# Substitutions in a nanobody against SdhE

The target is FAD assembly factor SdhE from Cardiobacteriaceae.

Target sequence: MNPRLAWLSRRGIKELDIVLQSYLQDDYADAPPAEQQAFASLLEYQDPDILDRLFHGVEDSNAQIAALVVRLRGR

Starting nanobody, numbered sequentially: EVQLVESGGRLVRTGGSLRLSCAASGRTSSITVMGWFRQAPGKEREVVAAINIGDGETWHADFVKGRFTISRDNAKNTVYLQMNSLKPEDTAVYYCAARARNLRTGDPDTYWGQGTQVTVSS

In silico complex, binder last:
């Protein structure tokens, strides 16, 4: 497991922690490189921005991140 | 801003035990997660354990499973790493880390201590 991503996936906010950590544990390693990059980029966002995309209907202008968010919402 | 000060690192024999401490000061009410990392010479820094400040949920890396335990003082703002059954491969500088809530202010979301050296001899 990538130690930077493991730390960045733990936000201390239960809703985020469930989604981000389960993706990293279960899906990340088998994801296409573009999706892996999008996940790493999403984790550099501040918590309110991540919450907006996952739970509040905000669409990201980056197509790769937008596609990843759709997958994360389905979990 | 948050300041982190580690203590407790020293030389111990294989099989020994050691407890590290990390005291947080400054804007500690914004801290959501605290954790321990380690960095051996020539290797990348790796996460060892983490604890959520709100609910106390803990996580430990597989390579320390059953040997290391992260915990938090009830007096708050201090976390510990209890290290048992120490091996020479546990030799590293151990760093405390804290995540602070990032509220779109541009504040850094991870703070680091200066590190404390742990050396495990055979």
């Amino acid at each position: 497991m990538n130690p930077r991503l493991a730390w960045l996936s733990r936000r201390g906010i239960k809703e985020l922690d469930i989604v981000l950590q389960s993706y990293l544990q279960d899906d990340y390693a088998d994801a296409p490189p573009a999706e892996q990059q999008a996940f790493a980029s999403l984790l550099e966002y501040q918590d309110p921005d991540i919450l907006d995309r996952l739970f509040h209907g905000v669409e990201d202008s980056n197509a790769q991140i937008a596609a990843l968010v759709v997958r994360l919402r389905g979990r | 801003e948050v300041q982190l000060v580690e203590s407790g690192g020293r030389l111990v024999r294989t099989g020994g035990s050691l407890r590290l401490s990390c005291a947080a000061s400054g804007r500690t009410s914004s801290i959501t997660v605290m954790g321990w990392f380690r960095q051996a010479p020539g290797k990348e820094r790796e996460v060892v354990a983490a604890i959520n400040i709100g609910d106390g949920e803990t996580w430990h890396a597989d390579f320390v499973k059953g040997r290391f335990t992260i915990s938090r003082d009830n007096a708050k703002n201090t976390v510990y790493l209890q290290m048992n059954s120490l091996k020479p491969e546990d030799t590293a500088v151990y760093y405390c880390a804290a995540r602070a809530r990032n509220l779109r202010t541009g504040d850094p979301d991870t703070y680091w201590g200066q590190g404390t050296q742990v050396t495990v001899s055979s």

All structures and binding outcomes here are computed predictions, and none has been measured.

## V33E and R104Y

The starting design is the first incumbent. Its V33, in CDR1, rests against target W7 and R10, while the backbone of R104, in CDR3, hydrogen-bonds to target Q46. The predicted effect of V33E with R104Y: probable impairment.

The variant has no reliably modelled placement. Putting a charge beside tryptophan may be costly, but neither substitution can be blamed alone.

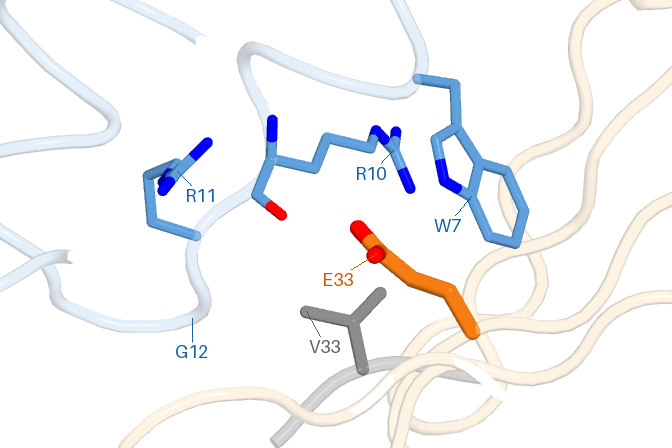
V33E near target W7, R10, R11 and G12, with the old side chain gray, the new one orange and target residues blue. Throughout, dashed lines are the polar contacts of just the one model drawn; the description keeps to bonds found in a majority of the models.

## D107Y

Binder D107, in CDR3, has no consistent contact with the target. It becomes tyrosine, and the predicted outcome for binding is a decline.

How this variant docks is uncertain, and the contacts do not explain the loss in this background.

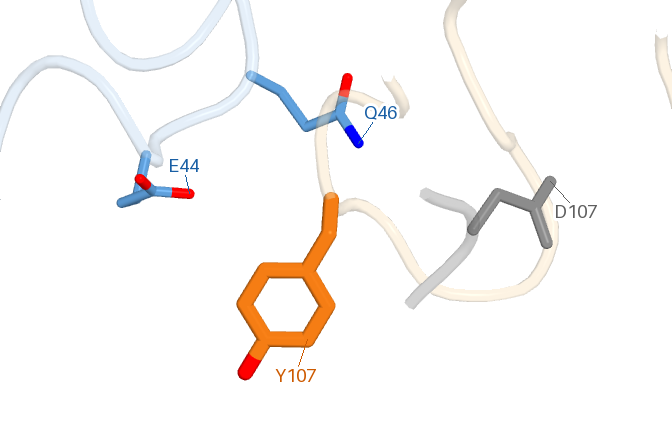
D107Y near target E44 and Q46, with the old binder overlaid on the new pose.

## V33Q

Glutamine replaces the binder valine lying against target W7 and R10. Should V33Q be adopted, the target is expected to be held more weakly.

No dependable pose emerges. Glutamine is neutral, so extra length or polarity may be enough to disturb this spot.

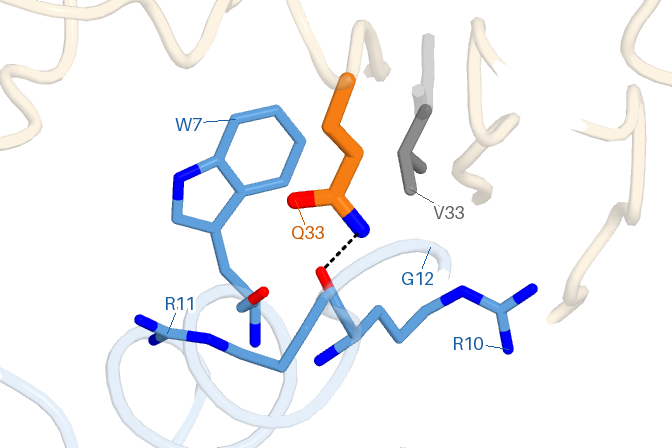
V33Q beside target W7, R10, R11 and G12.

## T32E and V33W

In CDR1, T32 hydrogen-bonds to the backbone of target R11, while V33 meets target W7 and R10. The modelled verdict on T32E with V33W: a likely setback.

The binding mode is unresolved. Tryptophan is hydrophobic but may be too bulky here, though its effect cannot be separated from the glutamate's.

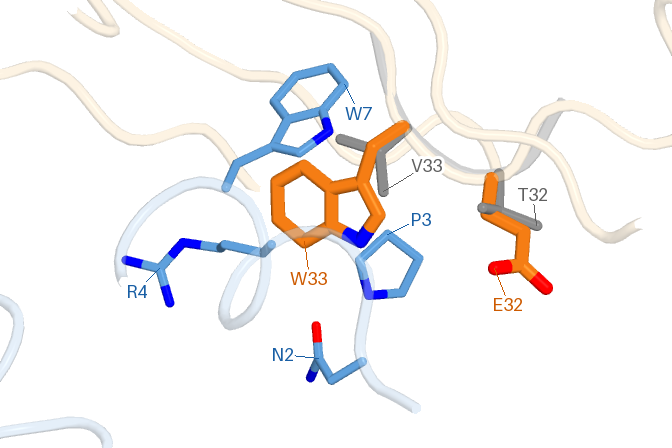
V33W and T32E with target N2, P3, R4 and W7, the old binder overlaid on the new pose.

## V33R

Binder V33, the neighbor of target W7 and R10, now becomes arginine. The computed result is weaker binding.

Again the placement is uncertain. Repulsion from target R10 is possible, but acidic, neutral and basic replacements all appear in poorer variants, suggesting a need for something compact and nonpolar.

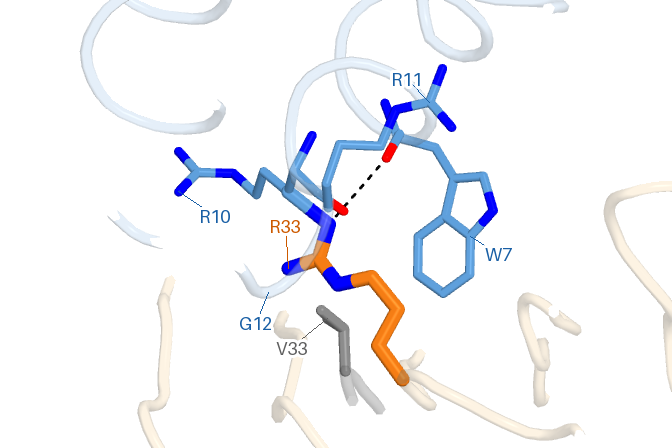
V33R beside target W7, R10, R11 and G12.

## R99W and G106T

In CDR3, R99 lies against target W7 and R11, close to the latter's positive charge, and hydrogen-bonds to the backbone of target R10. Binder G106 has no regular partner. With R99W and G106T, the predicted grip loosens.

The new contacts cannot be trusted. Losing arginine's hydrogen bonding may outweigh any relief from repulsion, although G106T could also contribute.

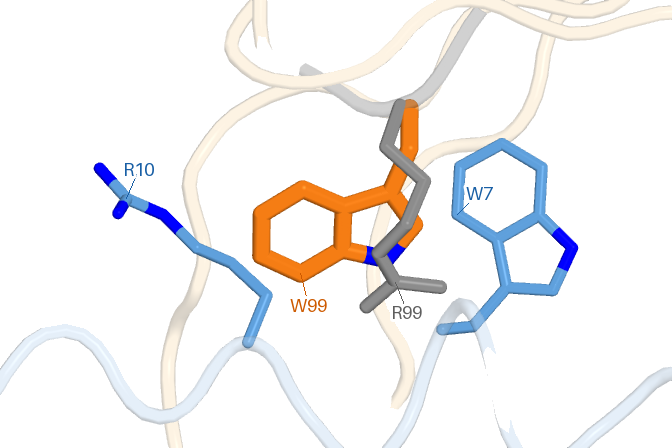
R99W near target W7 and R10, with the old binder superimposed on the new pose.

## T32V and P108L

Binder T32 hydrogen-bonds to the backbone of target R11, while P108, in CDR3, makes no lasting contact. The forecast for T32V with P108L: probable improvement. This variant becomes the incumbent.

V32 now meets target G12, L108 leans on target R11, and the pose shifts. Binder V47 gains contact with target W7, binder W59 reaches target P3, and binder E57 forms a salt bridge with target R10. Meanwhile, binder R99 loses its packing with target R11, and binder T110 releases target W7. Added nonpolar contact plausibly outweighs the lost hydrogen bonds, but the credit belongs to the pair.

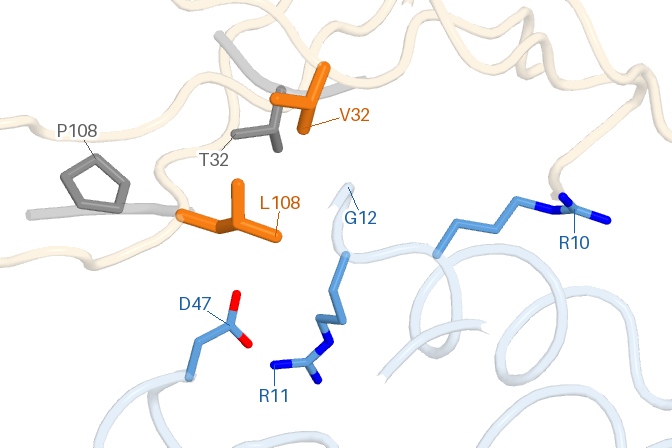
T32V and P108L with target R10, R11, G12 and D47.

## W59F

In CDR2, W59 covers target P3, A6 and R10. It is changed to phenylalanine, and predicted binding improves, so W59F joins the incumbent.

F59 keeps target P3 and A6 and trades R10 for M1. The smaller ring may fit better against the start of the target's first helix.

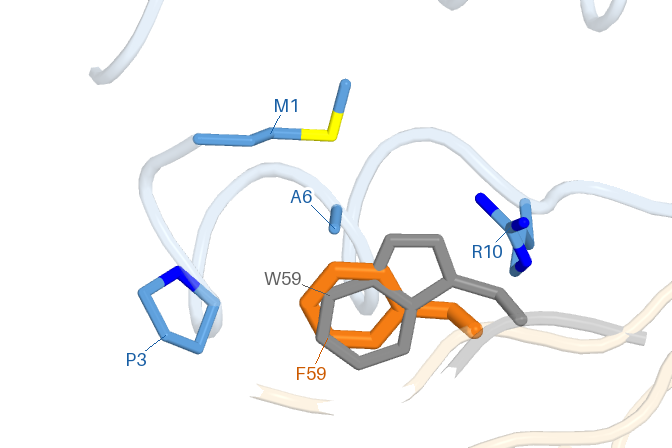
W59F among target M1, P3, A6 and R10.

## G35L

Binder G35, in CDR1, only grazes target W7. Should leucine take its place, the target is predicted to be held far more weakly.

No convincing complex results. Glycine probably leaves room beside the target's tryptophan that a branched side chain would crowd.

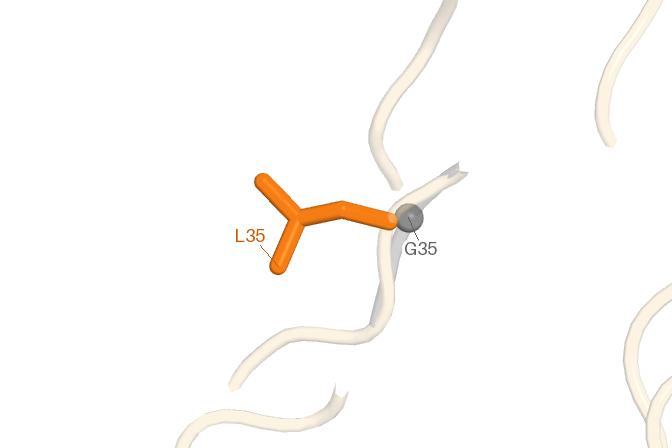
G35L, with the old binder overlaid on the new pose and no target residue near enough to draw.

## R101M

In the incumbent's CDR3, R101 hydrogen-bonds to the backbone of target R11, rests on target I13 and forms a salt bridge with target D47. The prediction for R101M: severe impairment.

M101 merely brushes target G12 and I13. Methionine offers a long flexible chain without arginine's charge or hydrogen-bond donors, which likely explains the loss.

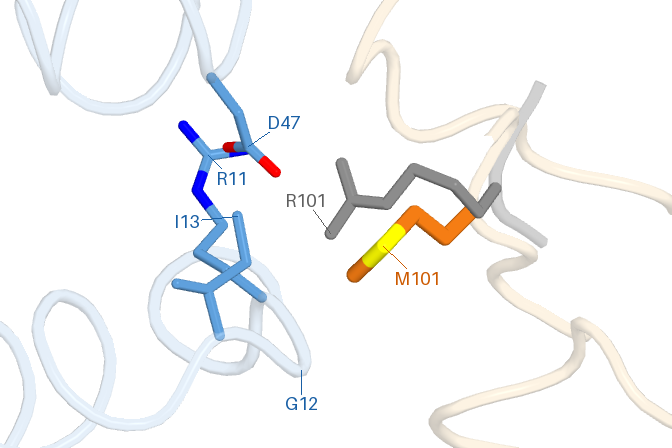
R101M with target R11, G12, I13 and D47.

## R99W

Binder R99 now hydrogen-bonds to the backbone of target W7, L8 and R10 and lies against W7 and L8. This time tryptophan replaces it with no accompanying substitution, and computed binding declines sharply.

The variant lacks a credible pose. A rigid indole presumably cannot reproduce arginine's hydrogen bonding to this stretch of backbone.

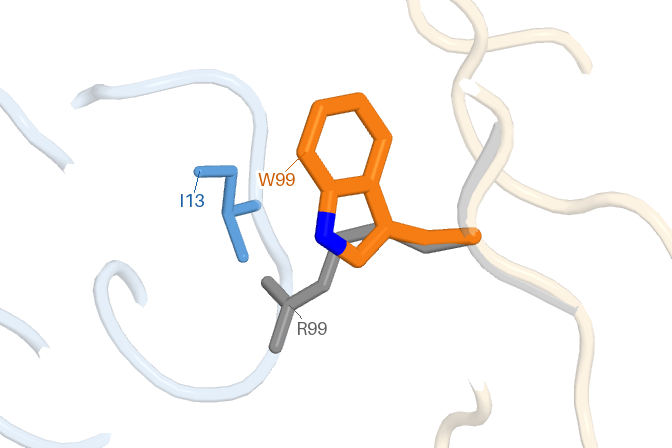
R99W near target I13, with the old binder superimposed on the new pose.

## V32T and R99Q

Binder V32 touches target G12, and binder R99 holds the backbone of target W7, L8 and R10. If V32T and R99Q are adopted, the expected hold is much weaker.

Docking becomes uncertain. Glutamine can donate hydrogen bonds but lacks arginine's reach and charge. That fits the R99W result, although restoring threonine at position 32 may also hurt.

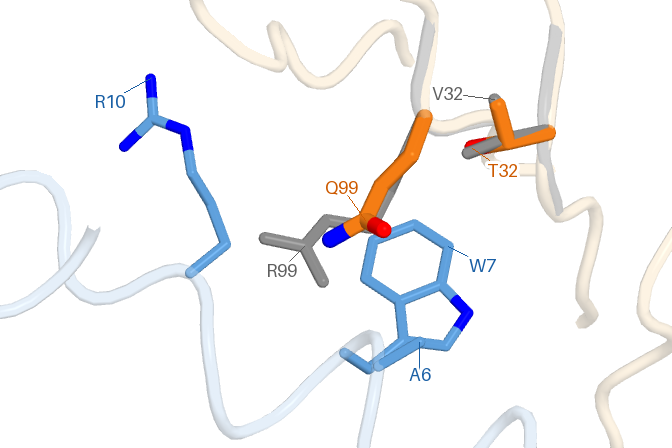
R99Q and V32T with target A6, W7 and R10, the old binder overlaid on the new pose.

## A50D

In CDR2, A50 sets its methyl group against target W7. The modelled effect of A50D: a large impairment.

D50 touches target W7 and R10 and even forms a salt bridge with R10, but binder N52 loses its hydrogen bond to that arginine. The new ion pair probably cannot repay both that loss and the cost of burying a carboxylate beside tryptophan.

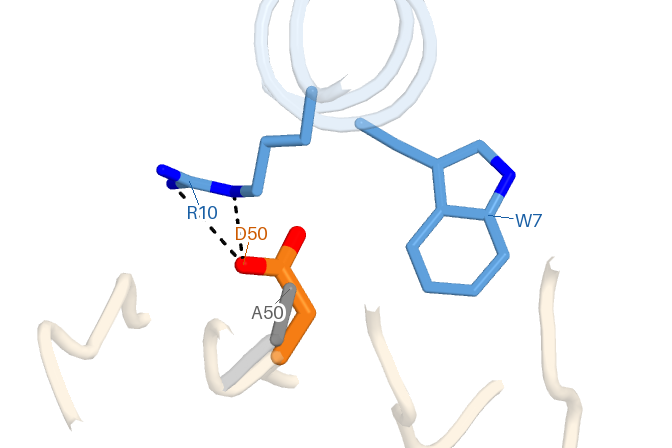
A50D beside target W7 and R10.

## A98Y

Binder A98, in CDR3, has only glancing contact with target W7. It becomes tyrosine, and the predicted outcome is a decline.

Y98 engages that tryptophan no better. The contacts do not explain the drop, though the added bulk might strain the loop.

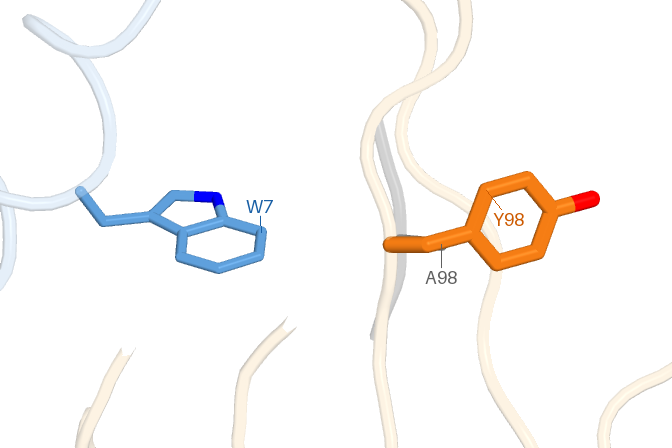
A98Y near target W7.

## E57G

In this incumbent, CDR2 residue E57 just skims target R10 and Q21. Should E57G be adopted, the target is expected to be held about equally tightly. The incumbent keeps E57.

G57 makes no persistent contact, suggesting that the glutamate contributes little in this background.

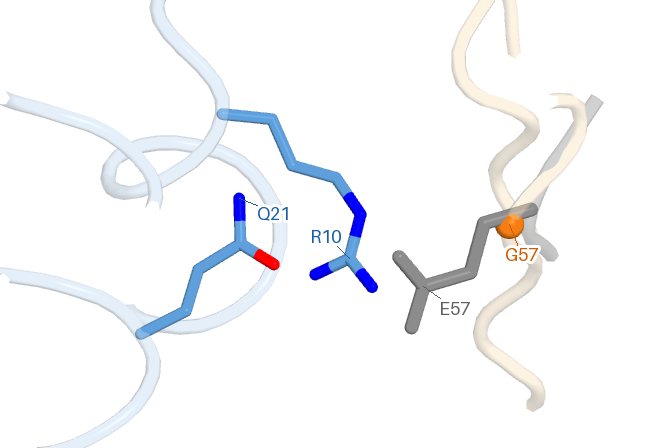
E57G near target R10 and Q21.

## D107Y on the current incumbent

Binder D107, without a partner in the starting design, now touches target Q46. The prediction for D107Y here: probable improvement. The substitution is carried forward.

Y107 keeps target Q46 and adds P48, and aromatic rings often sit well against proline. The same substitution fared worse in the starting design, so the intervening changes may have brought this patch within reach.

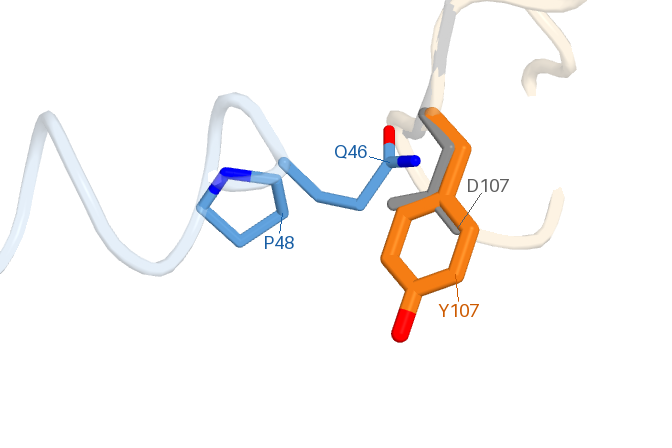
D107Y against target Q46 and P48.

## V32L and Y107K

Binder V32 contacts target G12, while binder Y107 spans target Q46 and P48. They become leucine and lysine respectively, and predicted binding falls steeply.

L32 still meets target G12, but K107 retains only target Q46, and binder R101 loses contact with target I13. Removing the ring may be costly, or leucine may displace its neighbors. This variant cannot distinguish the two.

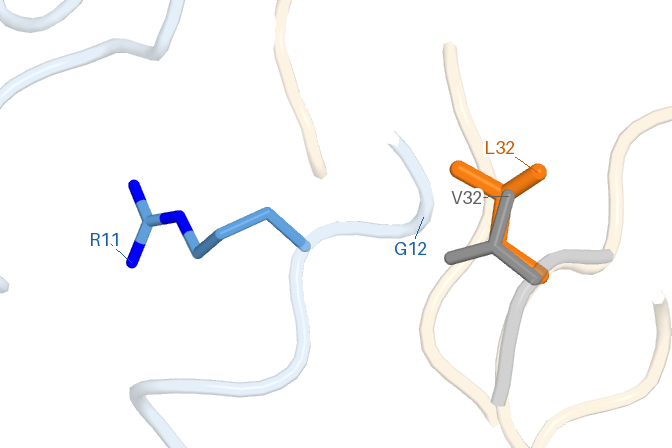
V32L beside target R11 and G12.

## What SdhE wants from a binder

The best design carries T32V, W59F, D107Y and P108L. It is predicted to bind far better than the start, with a confidently modelled interface.

Final sequence: EVQLVESGGRLVRTGGSLRLSCAASGRTSSIVVMGWFRQAPGKEREVVAAINIGDGETFHADFVKGRFTISRDNAKNTVYLQMNSLKPEDTAVYYCAARARNLRTGYLDTYWGQGTQVTVSS

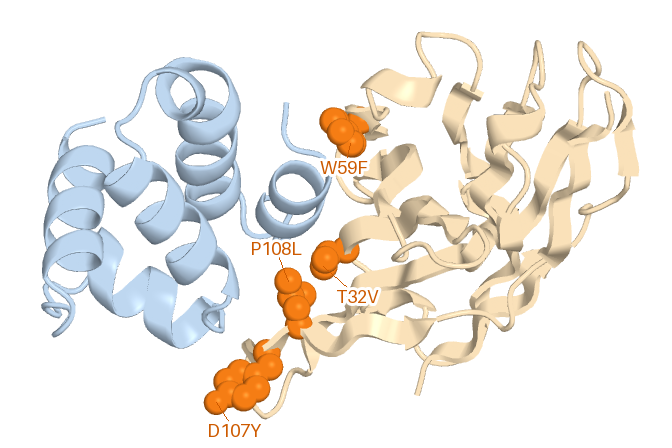
The whole final complex, with the target pale blue, the binder pale orange and side chains that differ from the start as orange spheres.

The predictions favor a nonpolar cradle for target W7, built from binder V33, F37, V47, A50 and A97. Nearby binder positions 35 and 98 appear best left small.

They also favor arginine at binder positions 99 and 101, where it hydrogen-bonds to the target's backbone, with R101 additionally pairing with target D47. Binder N52 hydrogen-bonds to target R10. Binder E57 forms a salt bridge with the same residue in the final model, though it seemed dispensable when tested.

Around this core, the preferred side chains are hydrophobic or aromatic: F59 against target M1, P3 and A6, the V32 and L108 pair against target G12 and R11, and, in that setting, Y107 against target Q46 and P48.

The predictions argue against adding bulk or charge around target W7, even to gain a salt bridge, and against replacing either anchoring arginine, even though R99 sits near a like charge.